The binder covers a largely helical surface of an actinomycete toxin from the type II toxin-antitoxin RelE/ParE family. Nonpolar side chains from two helices and the neighbouring strands form a patch there, bordered by an arginine, several glutamates and a glycine-proline loop.

Target sequence: MYLIVPDTDTTEQIAALPTEVLREFAEILSVLELTPWAGQPQNADNPDGAVRRWTFGPAHAGQLVYLIDDRAREVHLLMVQWFGTLGDQP

Starting antibody Fv: VH: QVQLVQSGAEVKKPGSSVKVSCKASGYTKRSAYMSWVRQAPGQGLEYLGYILLRFDIMNYNEKFKGRVTITADKSTSTAYMELSSLRSEDTAVYYCARESLSDEDDDDSFVWGQGTMVTVSS VL: DVVMTQSPLSLPVTLGQPASISCRSSQSLLYINGNNYLNWFQQRPGQSPRRLIYKASNRASGVPDRFSGSGSGTDFTLKISRVEAEDVGVYYCMQDLNFRFTFGQGTKLEIK

Predicted starting complex, target first:
């Protein structure tokens, strides 16, 4: 099992996600705790790379980028972004 | 198996505050959230708010805006709910509830605390 | 917030007979991942609630197979195929489409 390791920036980015996608996002973190290599490689030319990407939300408007540290059994969150128009207002 | 143990019953005067604790035993490091729900005598279940434990993300029912504060201490696996400006209508059993979010969608880990009776009387 | 409406609010049933409880949400609970985020809880007298059904139709561990859930979108049903004396209590539906839970009013099941 991998430990999810956020930092200050990614914590603020998670707090800014629309409420409507927060449950899906939290469920993705549960998957990363078990099978972090299931995410897409961030660089398609390096498919075995430890930097992975996971999209979420309608039209894949949410993006999570993370780094797998297999030795430490850690998943470091690098970036959480929301590019959609969903949020506090419909 | 996660078990939730809440602090003991409280008798309070109107205008005061109460702080109820909820400690998780049999801890898991999985992503989880803790919510608070109350039940007045003979009434249904009423949501107060939640905390997403890993990230300290809180949200509150608008009915209680300004009177409810939910916090957590991750080092002791304990969540707290404080309700201020108590009124007789706040007399209720207060429950904490926890769900571990699993990649297998295993909701067997949805558990409730034993409840904390809070009585507000003059 | 999502409004949850249960019917009936009171359900007297003869032992051994079936029971059915309806729950309607003010918006669809079907998320883009195909899951309906609807739960059923049972609260026996003097006890904390326990989950019976999650994701509309999945029985929680340890729940007897006489309990079943069905429905999708906005309309959901809990069925008890043969009511037993231990089934007395109040039944609640709850949506968890997001973490801001809302509950139905509750259905009090009593033995006639």
């Amino acid at each position: 099992m991998y430990l999810i390791v956020p930092d200050t920036d990614t914590t603020e980015q998670i707090a800014a996600l629309p409420t409507e996608v927060l449950r899906e996002f939290a469920e993705i973190l549960s998957v990363l705790e078990l099978t972090p290599w299931a995410g897409q490689p961030q660089n398609a030319d390096n498919p075995d790379g430890a930097v992975r990407r996971w999209t979420f939300g309608p039209a894949h408007a949410g993006q999570l980028v993370y780094l797998i540290d297999d030795r430490a059994r850690e998943v470091h969150l690098l970036m959480v972004q929301w590019f959609g128009t969903l949020g506090d207002q419909p | 198996q996660v078990q939730l143990v809440q602090s003991g019953a409280e008798v309070k005067k109107p205008g005061s505050s109460v702080k109820v604790s909820c400690k998780a035993s049999g801890y898991t490091k999985r992503s989880a959230y803790m919510s608070w729900v109350r039940q007045a005598p003979g009434q249904g279940l009423e949501y107060l708010g939640y905390i997403l434990l890993r990230f300290d993300i809180m949200n509150y029912n608008e009915k209680f805006k300004g009177r409810v504060t939910i916090t957590a201490d991750k080092s002791t696996s304990t969540a707290y709910m404080e309700l201020s400006s108590l009124r007789s209508e706040d007399t209720a059993v207060y429950y904490c509830a926890r769900e571990s979010l699993s990649d297998e969608d295993d909701d067997d880990s949805f558990v409730w605390g034993q409840g904390t009776m809070v009585t507000v009387s003059s | 917030d999502v409004v949850m409406t249960q019917s009936p609010l009171s359900l007297p049933v003869t032992l051994g007979q079936p029971a059915s409880i309806s729950c309607r949400s003010s918006q669809s609970l079907l998320y883009i991942n195909g899951n309906n985020y609807l739960n059923w809880f049972q609260q026996r007298p003097g006890q904390s609630p326990r989950r019976l059904i999650y994701k509309a139709s999945n029985r929680a561990s340890g729940v007897p197979d006489r309990f079943s859930g069905s429905g999708s979108g906005t309309d959901f049903t809990l069925k008890i195929s043969r009511v037993e004396a231990e089934d007395v209590g109040v039944y609640y539906c709850m949506q968890d489409l997001n973490f801001r839970f809302t509950f139905g009013q509750g259905t009090k099941l009593e033995i006639k």

Numbering is sequential along each chain. Antibody residues are labelled heavy or light, and unlabelled residues belong to the target. However plausible they look, the structures and binding effects described here are predictions, not measurements. Each mutant is made from and compared with the template, the best design up to that point.

## Mutant 1: CDR-H3 and L1

In heavy D103T + light I32K, the original aspartate has no lasting target contact, while the isoleucine rests against loop residues G57 and P58. The pair is predicted to diminish binding sharply and is dropped. No reliable complex emerges. Lysine may be a poor partner for the nonpolar proline ring, though the mutations cannot be judged separately.

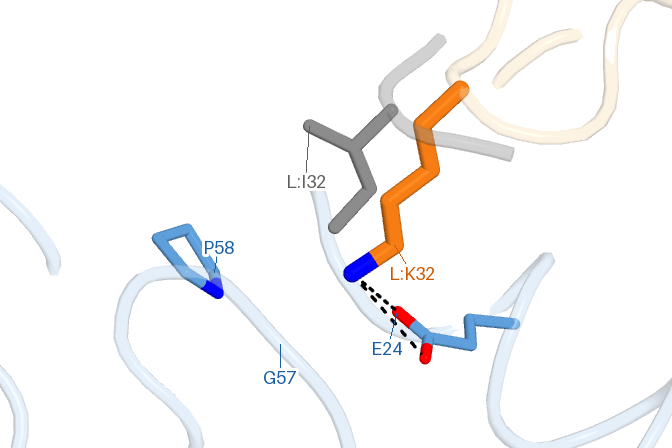
Light I32K near target E24, G57 and P58, with the old side chain gray, the new one orange and target residues blue. Each close-up shows one of several predicted models, with close polar atoms joined by dashes; the description keeps to bonds found in a majority of the models.

## Mutant 2: Along the helix

Heavy L101K + light Y37F replaces a leucine touching A26 and a tyrosine that lies against R23 and hydrogen-bonds to E27. This is expected to hurt, and the template stands. The antibody cannot be placed with confidence. Either a new charge beside A26 or the missing tyrosine hydroxyl could be responsible.

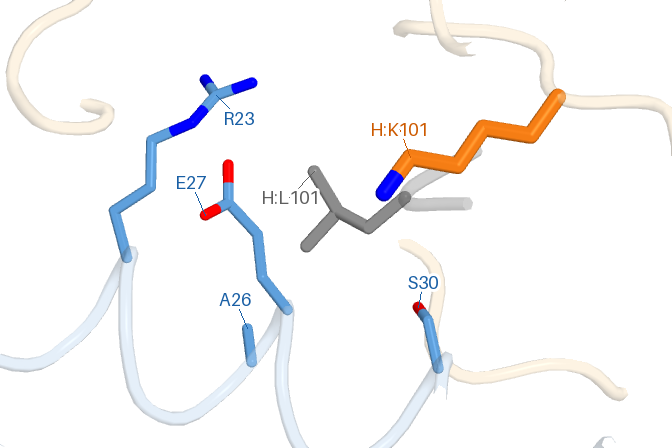
Heavy L101K, overlaid on the earlier pose, with target R23, A26, E27 and S30.

## Mutant 3: CDR-H1 and L1

Heavy K29L + light I32R changes a lysine that grazes E33 and the isoleucine on G57 and P58. It is expected to hurt badly and is discarded. The binding geometry is uncertain, but a second setback with a cation at light 32 suggests that the target loop prefers a nonpolar neighbour.

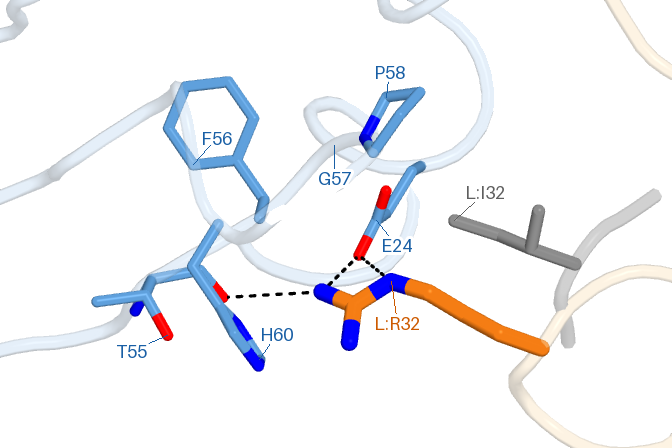
Light I32R with target E24, T55, F56, G57, P58 and H60.

## Mutant 4: A CDR-H3 glutamate

Heavy E99Y puts tyrosine in place of a glutamate salt-bridged to R23. The mutation is predicted to diminish binding and is not kept. No dependable pose results, and the likely cost is the lost charge pairing, which a neutral ring cannot supply.

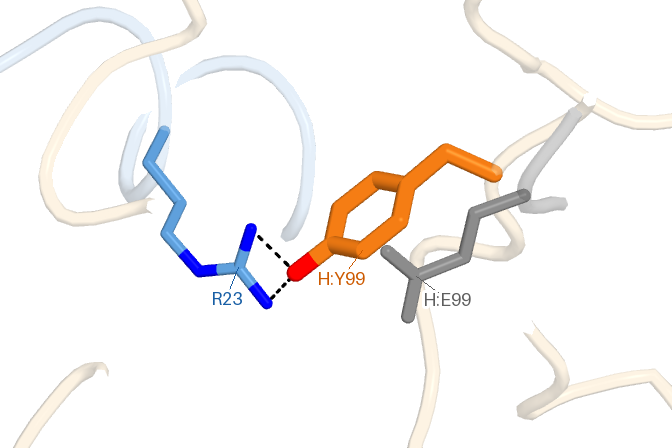
Heavy E99Y beside target R23.

## Mutant 5: CDR-H3 and L2

Heavy L101Q + light K55H alters the leucine on A26 and a lysine at the fringe of E27. Predicted binding is about the same, so the template stays. The glutamine only brushes E27 and S30, and the histidine finds no steady partner. Heavy S31 loses its hydrogen bonds to E33, perhaps offset by new contacts of heavy R54 with I4 and light D96 with R23.

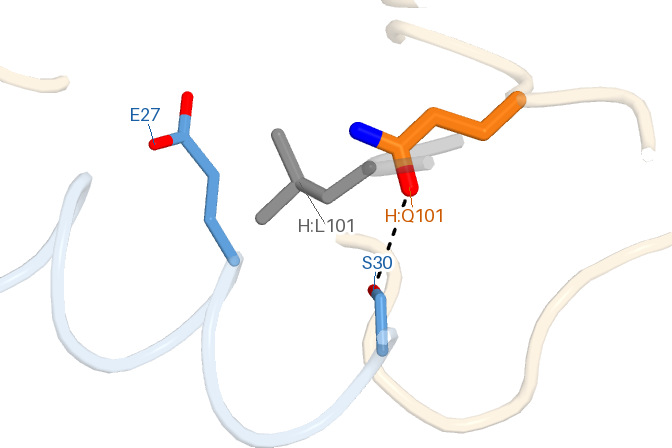
Heavy L101Q near target E27 and S30, with the old binder overlaid on the new pose.

## Mutant 6: Nonpolar residues of CDR-H2

Heavy F55V + heavy I57M replaces a phenylalanine seated on P6, I14 and L29 and an isoleucine covering I14 and A15. The combination is expected to hurt severely and is set aside. No convincing complex is found. Valine is probably too short to span the patch, although the flexible methionine may share the blame.

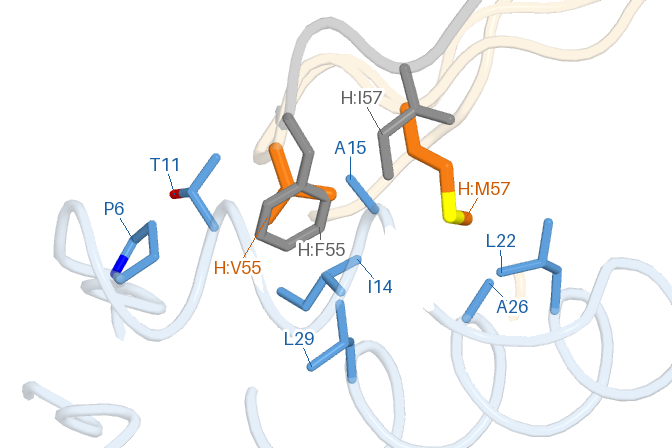
Heavy F55V + heavy I57M among target residues including P6, I14, A15 and L29.

## Mutant 7: CDR-H1 and H2

In heavy S31I + heavy L52F, the outgoing serine hydrogen-bonds to E33 through both side chain and backbone, while the leucine makes no consistent contact. The pair is predicted to boost binding and becomes the template.

Heavy I31 keeps the backbone bond and packs against I4, L29 and E33, and heavy F52 reaches A26. Both larger side chains plausibly bury more nonpolar surface, but their separate contributions are unknown.

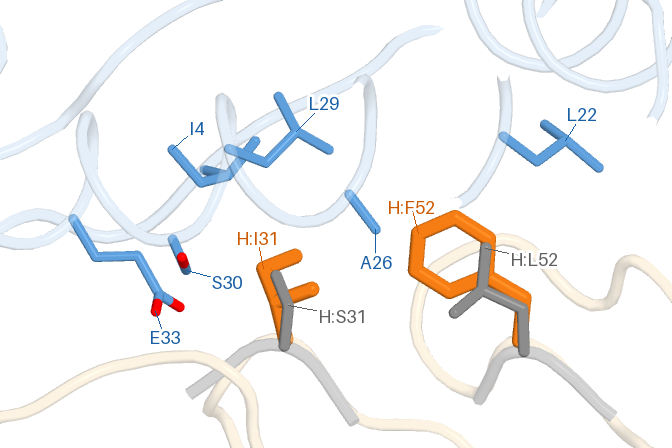
Heavy S31I + heavy L52F with target I4, L22, A26, L29, S30 and E33.

## Mutant 8: CDR-H3 and L3

Heavy L101F + light D96N changes a leucine that now touches A26 and E27, with a backbone hydrogen bond to S30, and an aspartate salt-bridged to R23. This is expected to help, and both mutations carry forward.

Heavy F101 preserves the leucine's contacts, while light N96 lies against R23 and forms a backbone hydrogen bond to it. Light K55 loses a salt bridge to E27, and light F99 leaves A26. These contacts do not clearly explain the gain.

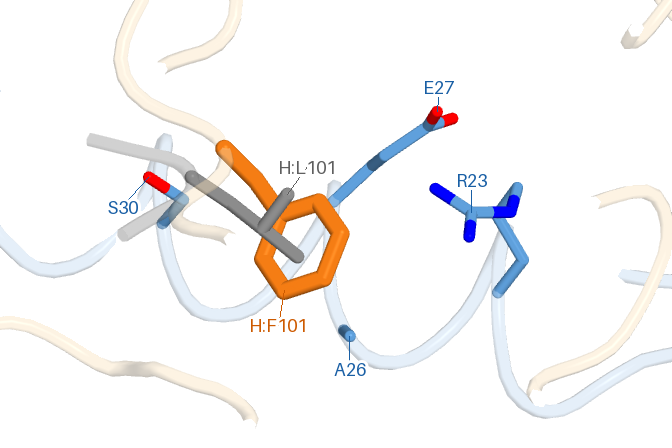
Heavy L101F with target R23, A26, E27 and S30.

## Mutant 9: Helix and loop contacts

Heavy F101L + light I32R replaces the ring on A26 and E27 and the isoleucine on G57 and P58. The pair is predicted to diminish binding greatly, leaving the template in place. There is no trustworthy pose. Since earlier templates accommodate heavy L101, suspicion again falls on the long cation at light 32.

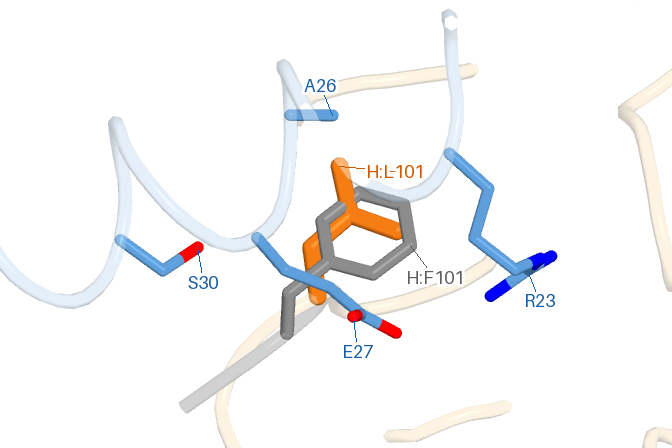
Heavy F101L with target R23, A26, E27 and S30.

## Mutant 10: Size at heavy 52

Heavy F52V shrinks a side chain that, in this template, lightly contacts I14, A26 and L29. It is expected to hurt greatly and is rejected. Valine merely skims L22, and heavy F55 loses L77, although heavy K29 gains M1. Despite its light contacts, the ring probably fills space and supports neighbouring packing.

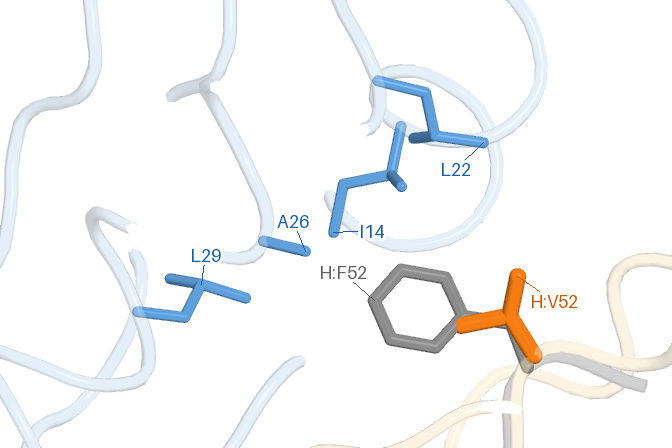
Heavy F52V with target I14, L22, A26 and L29.

## Mutant 11: Lysine and arginine

Heavy K29R + heavy R54K exchanges a lysine just reaching M1 and E33 and an arginine hydrogen-bonded to the I4 backbone. The exchange is predicted to boost binding and is adopted.

Heavy R29 forms a salt bridge with E33, hydrogen-bonds to the S30 backbone and leans on L34. Heavy K54 keeps the I4 bond and adds packing there, while heavy I31 gives up I4 and its backbone bond to E33. Arginine's reach may suit the acidic border, but either mutation could supply the benefit.

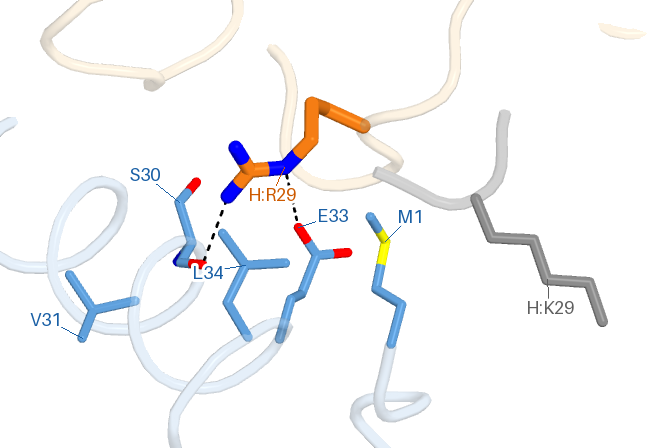
Heavy K29R near target M1, S30, V31, E33 and L34, with the old binder overlaid on the new pose.

## Mutant 12: A CDR-H1 hydroxyl

Heavy Y33F removes the hydroxyl from a ring in marginal contact with L22 and A26. It is expected to help and joins the template.

Heavy F33 settles on L22, heavy F52 gains I14 and F25, and heavy F101 gains R23. Heavy R29 loses its contacts with S30, E33 and L34. A less polar ring seems to allow closer central packing, outweighing those peripheral losses.

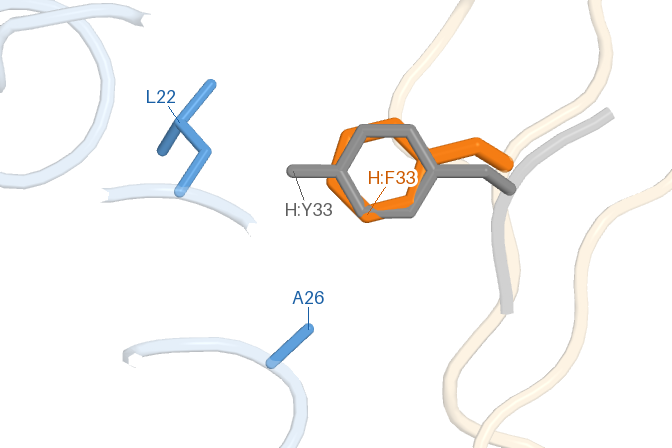
Heavy Y33F beside target L22 and A26.

## Mutant 13: The interface rim

Heavy Y27M + heavy D103N changes a tyrosine grazing M1 and an aspartate grazing S30, V31 and L34. Little effect on binding is expected, and neither is retained. The methionine has no steady contact, while the asparagine rests on V31 and L34, apparently too peripheral a gain to matter.

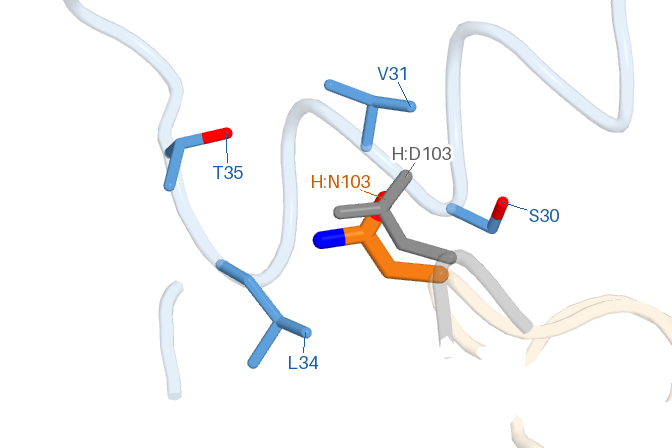
Heavy D103N with target S30, V31, L34 and T35.

## Mutant 14: CDR-H2 and H3

Heavy F52N + heavy S102G replaces the ring on I14 and F25 and a serine brushing S30. The mutations are predicted to diminish binding steeply and are abandoned. The asparagine finds no stable partner, and the glycine still brushes S30. Among other shifts, heavy I31 loses E33 and heavy I57 loses T11. As with valine, removing the ring is the likely cause.

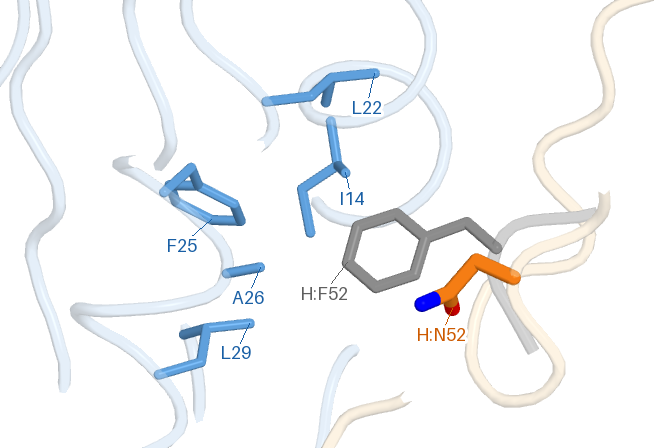
Heavy F52N with target I14, L22, F25, A26 and L29.

## Mutant 15: Side-chain branching

Heavy I57L + heavy S102T alters the isoleucine on T11, I14 and A15 and the serine near S30. Predicted binding hardly moves, and the template remains. Leucine covers the same residues, suggesting that either branching pattern fits. The threonine adds a backbone hydrogen bond to S30 without evident benefit.

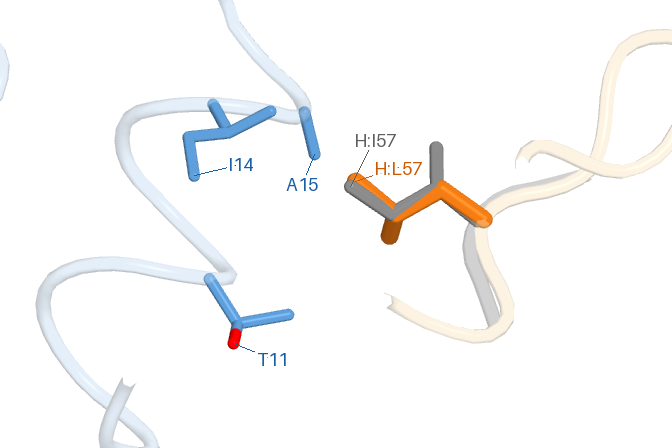
Heavy I57L against target T11, I14 and A15.

## Mutant 16: Rings with nitrogen

Heavy K54W + heavy F101H replaces the lysine bonded to I4 and the phenylalanine on R23, A26 and E27. The pair is expected to be roughly neutral and is not adopted. Tryptophan keeps the bond to the I4 backbone and touches L3. Histidine retains A26 and E27 and hydrogen-bonds to S30. Each appears to cover much of its predecessor's role.

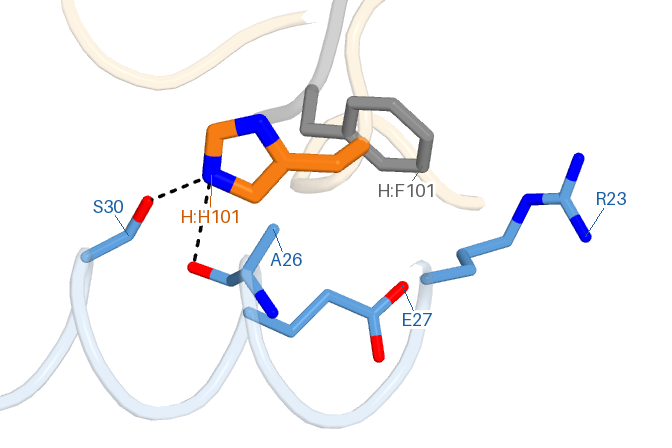
Heavy F101H near target R23, A26, E27 and S30, with the old binder overlaid on the new pose.

## Mutant 17: Beside the strand

Heavy K54L replaces the lysine that both packs against I4 and donates a hydrogen bond to its backbone. Binding is predicted to stay level, so the template is kept. Leucine retains only the packing, which implies that neither the charge nor the bond is essential.

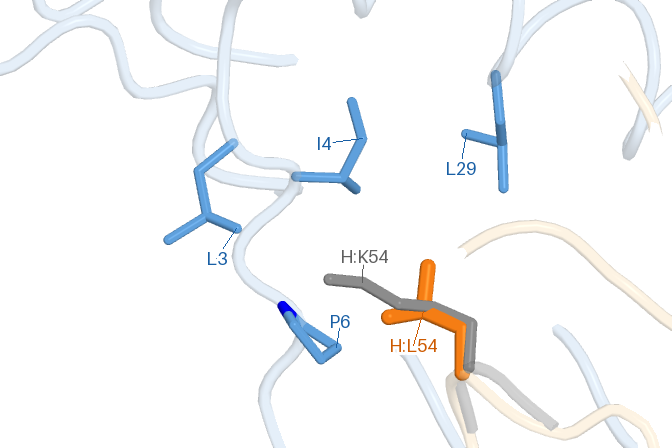
Heavy K54L with target L3, I4, P6 and L29.

## Mutant 18: Two charged positions

Heavy R30N + heavy E99D changes an arginine loosely touching M1, Y2, L3 and E33 and the glutamate paired with R23. It is expected neither to help nor to hurt appreciably and is not carried forward. The asparagine makes no steady contact, and heavy R29 regains its salt bridge to E33. Aspartate, unlike the earlier tyrosine, keeps the R23 salt bridge, suggesting that charge matters more than length.

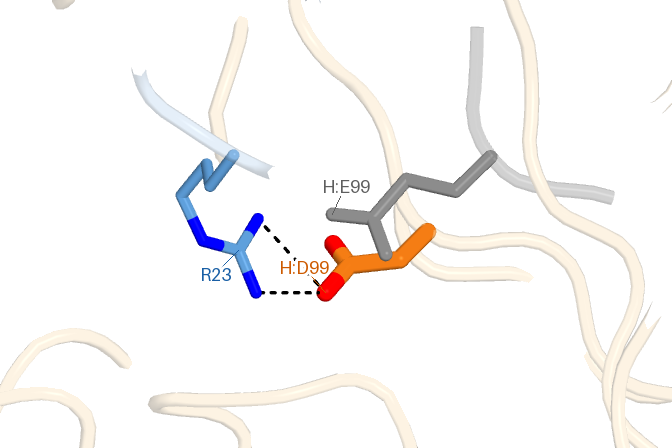
Heavy E99D beside target R23.

## What the target favors

The best design is mutant 12, carrying heavy K29R + S31I + Y33F + L52F + R54K + L101F and light D96N. Together these mutations are predicted to boost binding greatly over the start, with a confidently modelled interface.

Final sequence: VH: QVQLVQSGAEVKKPGSSVKVSCKASGYTRRIAFMSWVRQAPGQGLEYLGYIFLKFDIMNYNEKFKGRVTITADKSTSTAYMELSSLRSEDTAVYYCARESFSDEDDDDSFVWGQGTMVTVSS VL: DVVMTQSPLSLPVTLGQPASISCRSSQSLLYINGNNYLNWFQQRPGQSPRRLIYKASNRASGVPDRFSGSGSGTDFTLKISRVEAEDVGVYYCMQNLNFRFTFGQGTKLEIK

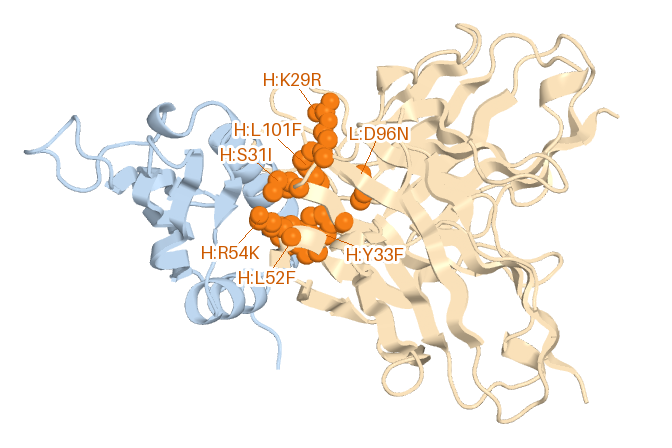
The whole final complex, with the target pale blue, the binder pale orange and side chains that differ from the start as orange spheres.

The predictions favor an aromatic cluster at heavy 33, 52 and 55 over I14, L22, F25 and L29, flanked by aliphatic residues at heavy 31 and 57. The most direct evidence is for phenylalanine at heavy 33 and 52. Around R23, they favor an acid at heavy 99, with packing from heavy F101 and light Y37, N96 and F99. Heavy 54 accepts varied side chains near I4, and heavy 101 appears to accept several uncharged ones.

The changes to avoid are small residues at heavy 52 and loss of the acid at heavy 99. Paired mutations also argue, less directly, against shrinking heavy F55, placing lysine at heavy 101, or replacing light I32 with a long cation beside G57 and P58.